Researcher: The target is an rRNA adenine methyltransferase from Bacteroidota: MFFDPENHVVKLCAEGITFEGEPEKAGLYYLMAWEAATNNEERFIAAHYVARIQPSALEKLKWDQIALTEALSVDKEYLKAAYPSLYLNLGKCHEDLSNFEAATEHYQQGLTFSDYLKDDGYGKMVKMRLESGLKRVSPKTST

The starting design is an 83-residue minibinder: QFPLFFADMFNLGTREAKEAAIAFDKATIKVYERRLKELEKELEENKDSDSDAVKEAKLEYKLIKQALEETKAEKEKLEKELQ

Predicted starting complex, target first:
């Protein structure tokens, strides 16, 4: 079981996602979820959604890093299916900030967990984005 | 950046869980439809190009279309289970 739909943090994020056409309103729900979070899994969930509506790569990086750190601290097999997406988001943030070595490292790490992705449209898209990202940034590293 | 909350990430043993999963599926469908619209515009503006960026956009379009159809099917399945 990944997420408990009865969990208060999950419910706040669910409400917020319905308002993503209004990022300030969605952000209010996501920040409420962050303030309500009491454990690593809840903080991972809330931080991921806060990152979604941040206006800059620097702010997205801050929150996506929190999300990854908290998810890794949970350290459960069922949560590893989320790791490719978390690394993808950080790779993109670093790429947008021209941190090409860090971007390369995060895209590569996302691919090492790609076997945890389902063989469906979402999973194939995440893997494709990791591969494309790695191809874009690898020539730009100092190596 | 796509939401991590897919319907298949819930414990779907209760009516409330299924209703929450349907709400997430509805929101996810809107995210996918918005992205497909963006890609349709990009691909129309570059319809005579064969660049790597255009090839990647075509592949993304195909995969998001698949993900959209899979999400709609899950939503419909859950809606039938609640009838």
């Amino acid at each position: 079981m990944f997420f408990d739909p009865e969990n208060h943090v999950v419910k706040l994020c669910a409400e917020g996602i319905t308002f993503e056409g209004e990022p300030e309103k969605a952000g209010l729900y996501y920040l409420m979820a962050w303030e309500a979070a009491t454990n690593n899994e809840e903080r991972f969930i809330a931080a991921h959604y806060v990152a979604r509506i941040q206006p800059s790569a620097l702010e997205k990086l801050k929150w996506d890093q929190i999300a990854l750190t908290e998810a890794l601290s949970v350290d459960k097999e069922y949560l590893k299916a989320a790791y490719p997406s978390l690394y993808l988001n950080l790779g993109k943030c670093h790429e947008d900030l021209s941190n090409f070595e860090a971007a390369t490292e995060h895209y590569q790490q996302g691919l090492t967990f790609s076997d945890y992705l389902k063989d469906d449209g979402y999973g194939k898209m995440v893997k494709m984005r990791l591969e494309s990202g790695l191809k874009r940034v690898s020539p730009k590293t100092s190596t | 950046q796509f939401p991590l909350f897919f319907a298949d990430m819930f414990n779907l043993g209760t009516r409330e869980a299924k209703e929450a999963a349907i709400a997430f599926d509805k929101a996810t469908i809107k995210v996918y439809e918005r992205r497909l619209k963006e890609l349709e515009k990009e691909l129309e503006e570059n319809k005579d190009s064969d660049s790597d960026a255009v090839k990647e956009a075509k592949l993304e379009y195909k995969l998001i279309k698949q993900a959209l159809e899979e999400t709609k099917a899950e939503k419909e399945k859950l809606e039938k289970e609640l009838q």

How does it sit on the target?

Modeller: All structures and binding outcomes here come from computation, not measurement. The binder's N-terminal loop lays hydrophobic side chains against target residues including F3, F44 and Y122. Helix 1 runs past target P5, A14 and I17, while helix 2 covers the target from D120 to R129.

Researcher: What does F5L/Q66L do?

Modeller: It is predicted to leave the stability of the complex about the same. In the loop, F5 rests on target F3, whereas L5 only grazes target Y122. On helix 2, L66 lies against target G121, as the glutamine does. The starting design remains the current lead.

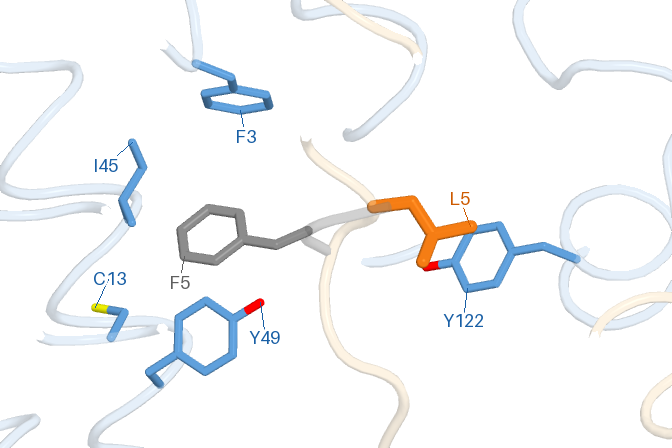
F5L, with the old side chain in gray, the new one in orange, and target residues including F3 and Y122 in blue. Throughout, dashed lines are the polar contacts of just the one model drawn; only those that persist from model to model count as bonds in the text.

Researcher: And L63Y alone?

Modeller: This mutation is predicted to stabilize the complex, and the variant becomes the current lead. Both side chains reach from helix 2 to target K124, M125 and M128, so the broader ring may simply cover that surface better. Binder E56 also gains a salt bridge to target R136, while binder E60 leaves target M128.

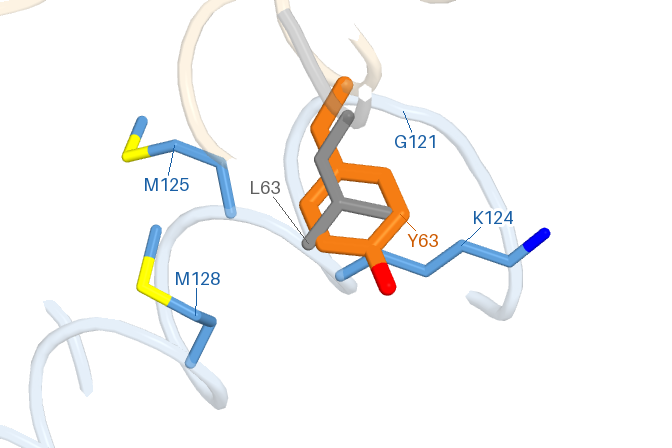
L63Y beside target G121, K124, M125 and M128.

Researcher: What about adding F2V/V31L?

Modeller: The pair is predicted to stabilize the complex and joins L63Y in the current lead. Binder F2 touches target M125 and makes a backbone hydrogen bond to target R52. The smaller V2 nestles among target S85, L88, M125 and R129, its backbone bonding to target N89. On helix 1, L31 settles against target I17, which V31 scarcely reaches. Either improved fit could be responsible.

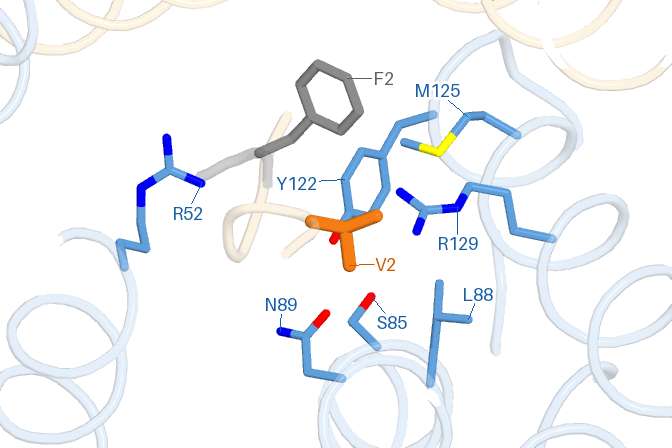
F2V with target R52, S85, L88, N89, M125 and R129.

Researcher: How does E56M/E70H fare?

Modeller: It is predicted to destabilize the complex greatly. On helix 2, M56 stays against target M128 and S132 but cannot form the salt bridge to target R136. E70 hydrogen-bonds to the backbone of target G121, whereas H70 finds no lasting partner. Losing polar anchors at both ends of this stretch may loosen the helix, though their shares cannot be separated.

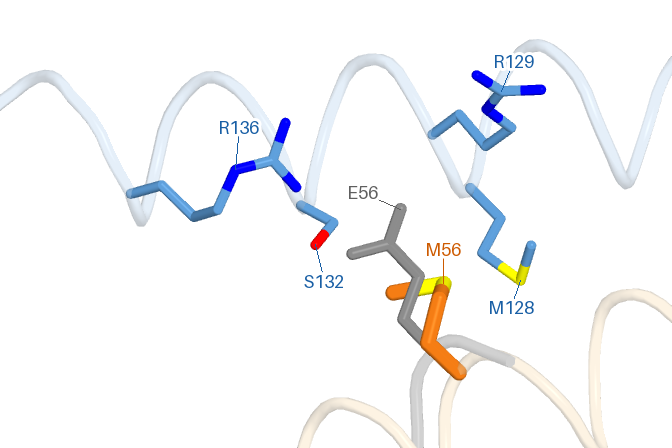
E56M near target M128, R129, S132 and R136.

Researcher: What happens with F5N/F6L in the loop?

Modeller: The prediction is a more stable complex, so both mutations enter the current lead. N5 keeps the contact with target Y122 but gives up target F2. Position 6 moves from target M1 to the hydrophobic target residues F3 and I45, and binder M9 also gains packing against that F3. Shedding the rings may let the loop seat more closely.

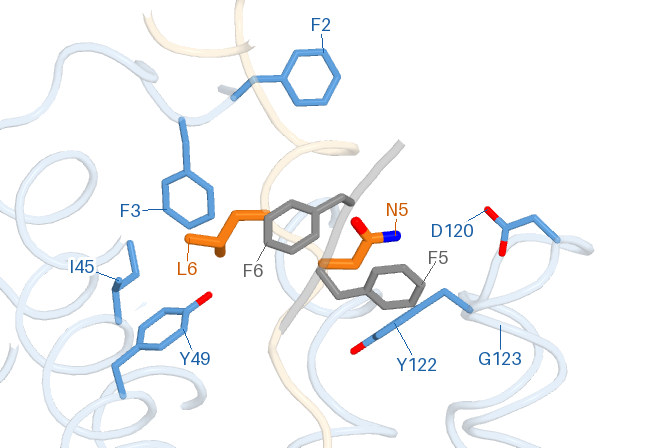
F5N/F6L among target F2, F3, I45 and Y122.

Researcher: And V2D/A17K?

Modeller: This variant is predicted to destabilize the complex. D2 forms a salt bridge with target R129 but loses target S85 and M125. On helix 1, K17 keeps the alanine's contact with target P5 and adds salt bridges to target D4 and E6. Burying a carboxylate in the valine's partly hydrophobic site may cost more than these charge pairs repay.

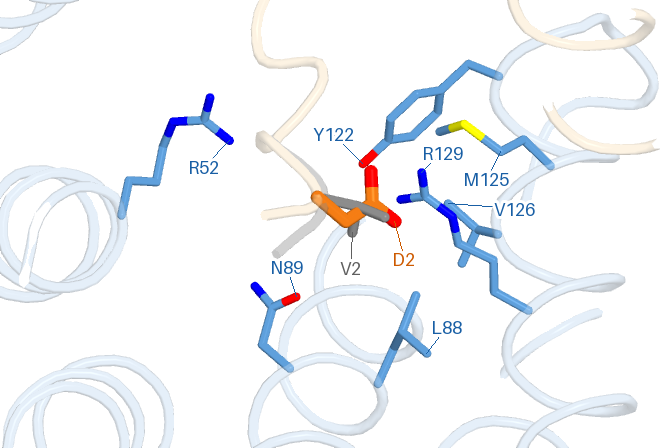
V2D with target L88, N89, M125 and R129.

Researcher: What comes of D8S/Y32A?

Modeller: Predicted stability is essentially unchanged, and the current lead stays. In the loop, S8 gives up a salt bridge to target K118 but also removes a negative charge near target D120, effects that may cancel. On helix 1, Y32 only brushes target Y122, so alanine has little contact to lose.

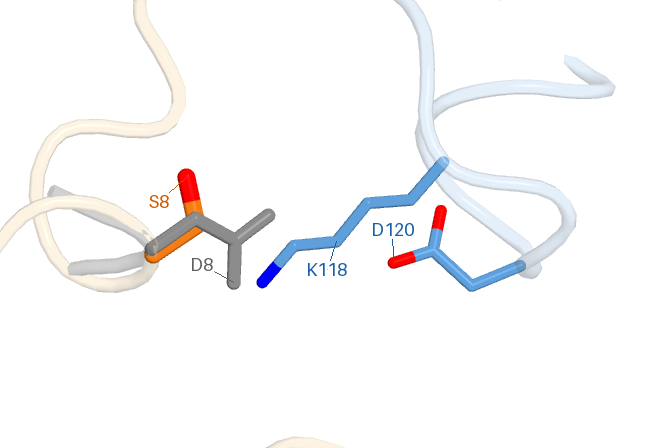
D8S beside target K118 and D120.

Researcher: How about P3K/L6I?

Modeller: Together they are predicted to destabilize the complex. K3 retains the backbone hydrogen bond to target Y122 and reaches target Y49, while I6 adds target V10 to the leucine's partners. Those gains do not explain the result. Losing proline's rigidity or adding a beta-branched residue may reshape the loop, as binder M9 shifts from target Y78 and L79 to target A81 and A82.

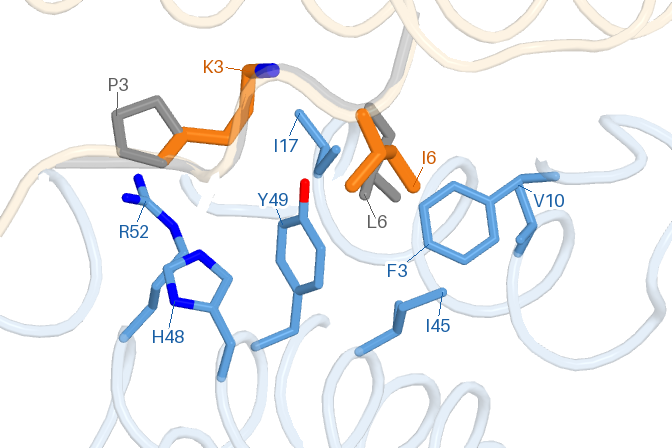
P3K/L6I with target F3, V10, I45 and Y49.

Researcher: What does L31H/E56L give?

Modeller: A large destabilization of the complex is predicted. H31 trades hydrophobic contact with target I17 for a hydrogen bond to target R52. L56 keeps target S132 but loses target M128 and the R136 salt bridge. The loop shifts too: binder Q1 loses its backbone bond to target R52, and binder L6 leaves target I45. Either mutation could contribute.

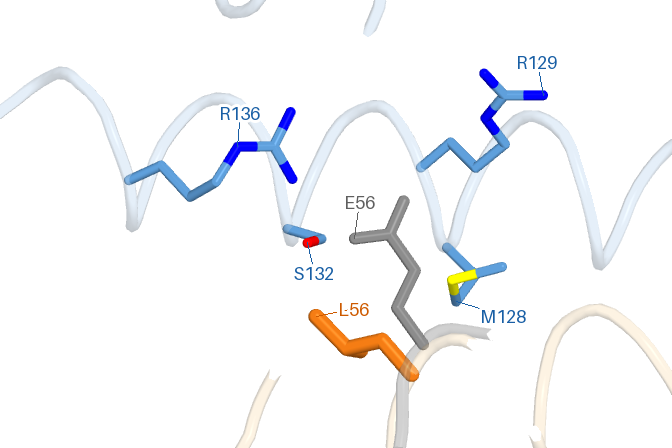
E56L near target M128, R129, S132 and R136.

Researcher: And F10M/L59R?

Modeller: The complex is predicted to be less stable. The ring of binder F10 spans target F3, P5 and V10, while M10 reaches only P5. On helix 2, R59 stays on target M128 and adds a hydrogen bond to target S132. Poorer hydrophobic coverage in the loop seems the likelier cause.

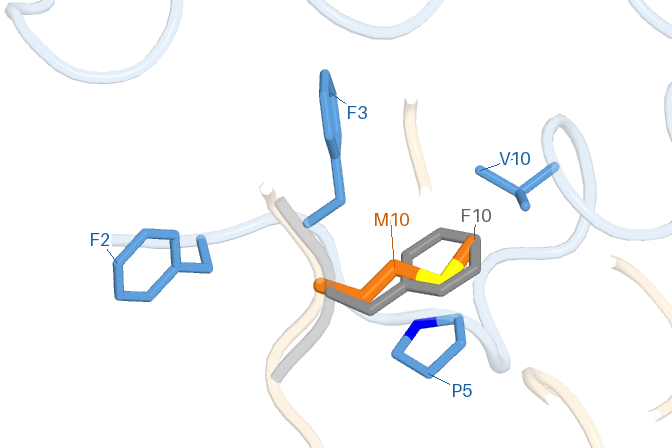
F10M among target F2, F3, P5 and V10.

Researcher: What about F10Y/Q66D?

Modeller: That pair is predicted to destabilize the complex. Y10 holds target F3 and P5 but loses target V10, perhaps because its hydroxyl suits this nonpolar patch poorly. The shorter D66 scarcely reaches target G121, where the glutamine rests, so both positions give something up.

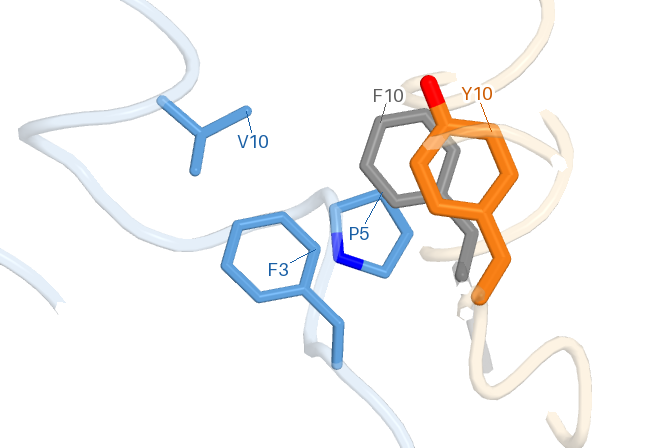
F10Y beside target F3, P5 and V10.

Researcher: How does A17Q/E56K compare?

Modeller: It is predicted neither to stabilize nor to destabilize the complex appreciably, and is not carried forward. Q17 stays on target P5 and adds a hydrogen bond to target D4. K56 loses target M128 and the R136 salt bridge, while binder E60 gains a bridge to target R129. The bridge from E56 thus appears dispensable, at least when other contacts can compensate.

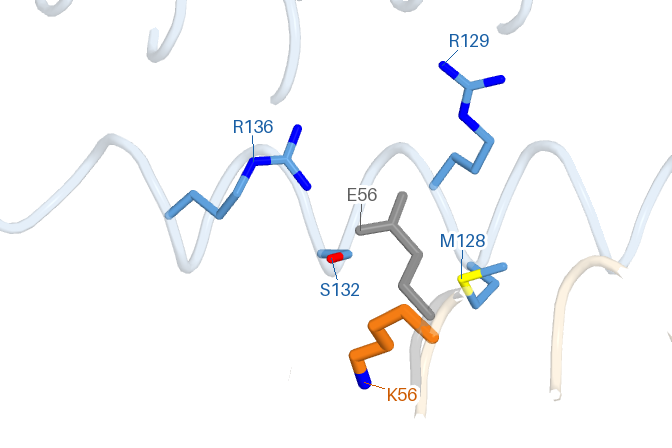
E56K with target M128, R129, S132 and R136.

Researcher: And the single mutation D52Y?

Modeller: The modelled complex is about as stable as before, so the current lead is unchanged. D52, on helix 2, has no consistent target partner. Y52 lies against target S132 and R136 and hydrogen-bonds to the serine, but these additions, apparently at the rim of the interface, bring no clear benefit.

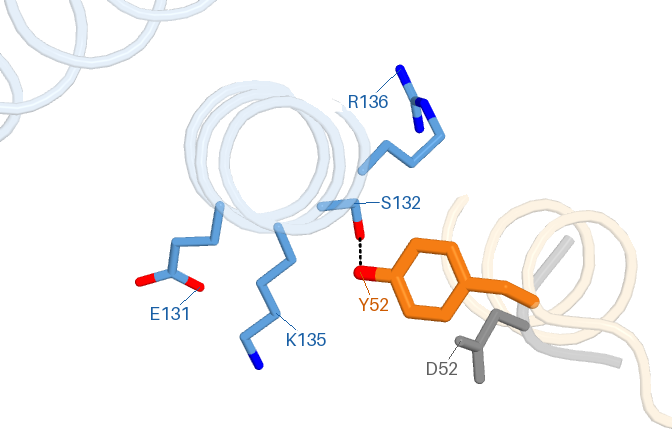
D52Y near target E131, S132, K135 and R136.

Researcher: What is the effect of P3W/E56I?

Modeller: It is expected to destabilize the complex. W3 adds contacts with target E20, Y49 and R52, but binder Q1 loses hydrogen bonds to target R52 and D64, and binder V2 leaves target R129. The bulky ring may displace the N-terminus. I56 also lacks the salt bridge to target R136, so the cause is uncertain.

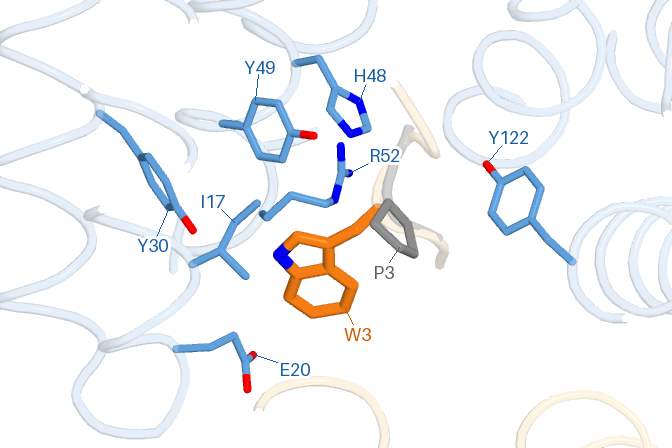
P3W among target E20, Y49, R52 and Y122.

Researcher: How about F10Y/R34K?

Modeller: Destabilization of the complex is predicted here too. Of the phenylalanine's partners, Y10 keeps only target P5, and neighbouring binder M9 comes off target Y78 and L79. On helix 1, K34 loses the arginine's contact with target E20. This fits a preference for phenylalanine at position 10, although no variant changes that position alone.

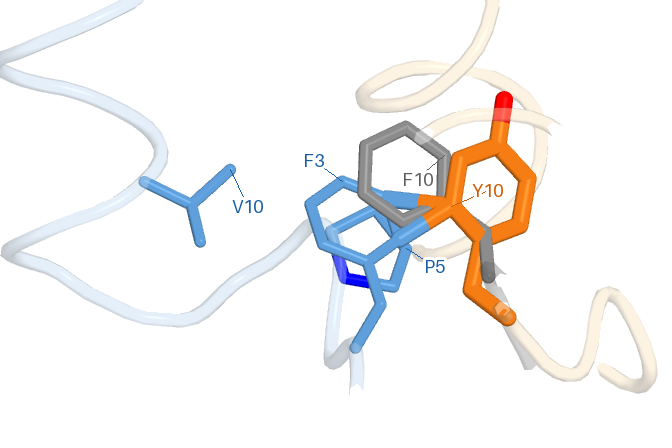
F10Y with target F3, P5 and V10.

Researcher: And L31I/E56L?

Modeller: This variant is predicted to destabilize the complex severely. I31 leaves target I17 and only skims target E20 and R52, while L56 retains just target S132. As in L31H/E56L, binder Q1 loses its bond to target R52 and binder L6 leaves target I45. Both variants carry E56L and both remove L31, so either change could underlie the shared pattern.

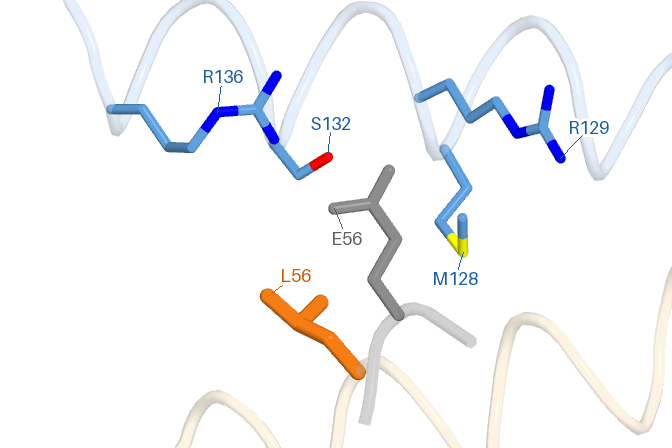
E56L beside target M128, R129, S132 and R136.

Researcher: Which design is best overall?

Modeller: The current lead, F2V/F5N/F6L/V31L/L63Y, is predicted to form a far more stable complex than the start, and its interface is modelled with confidence. Its sequence is: QVPLNLADMFNLGTREAKEAAIAFDKATIKLYERRLKELEKELEENKDSDSDAVKEAKLEYKYIKQALEETKAEKEKLEKELQ

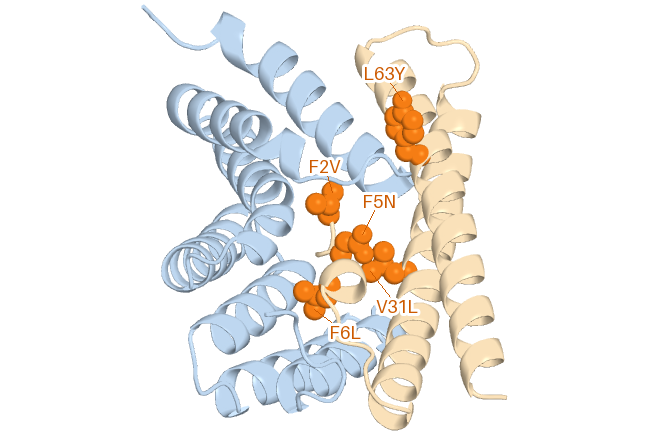
The whole final complex, with the target in pale blue, the binder in pale orange and the side chains that differ from the start as orange spheres.

Researcher: What does this target want from a binder?

Modeller: The predictions favor a closely fitted N-terminal loop. Binder Q1 hydrogen-bonds to target R52, D64 and N89, a compact nonpolar V2 sits by target L88 and M125, and the backbone at M9 and N11 pairs with that of target F3. Proline at 3, asparagine at 5 with leucine at 6, and phenylalanine at 10 are favored, though the evidence comes from paired mutations.

On the helices, they favor leucine at 31 against target I17 and tyrosine at 63 across target K124, M125 and M128, the only gain traced to a single mutation. Glutamates at 56 and 70, facing target R136 and the G121 backbone, are reasonable to keep, although lysine at 56 is tolerated alongside A17Q.

They disfavor variants with aspartate at 2, lysine or tryptophan at 3, methionine or tyrosine at 10, or a hydrophobic residue at 56. Extra salt bridges and bulk do not reliably improve predicted binding, especially when they come at the expense of the loop's existing fit.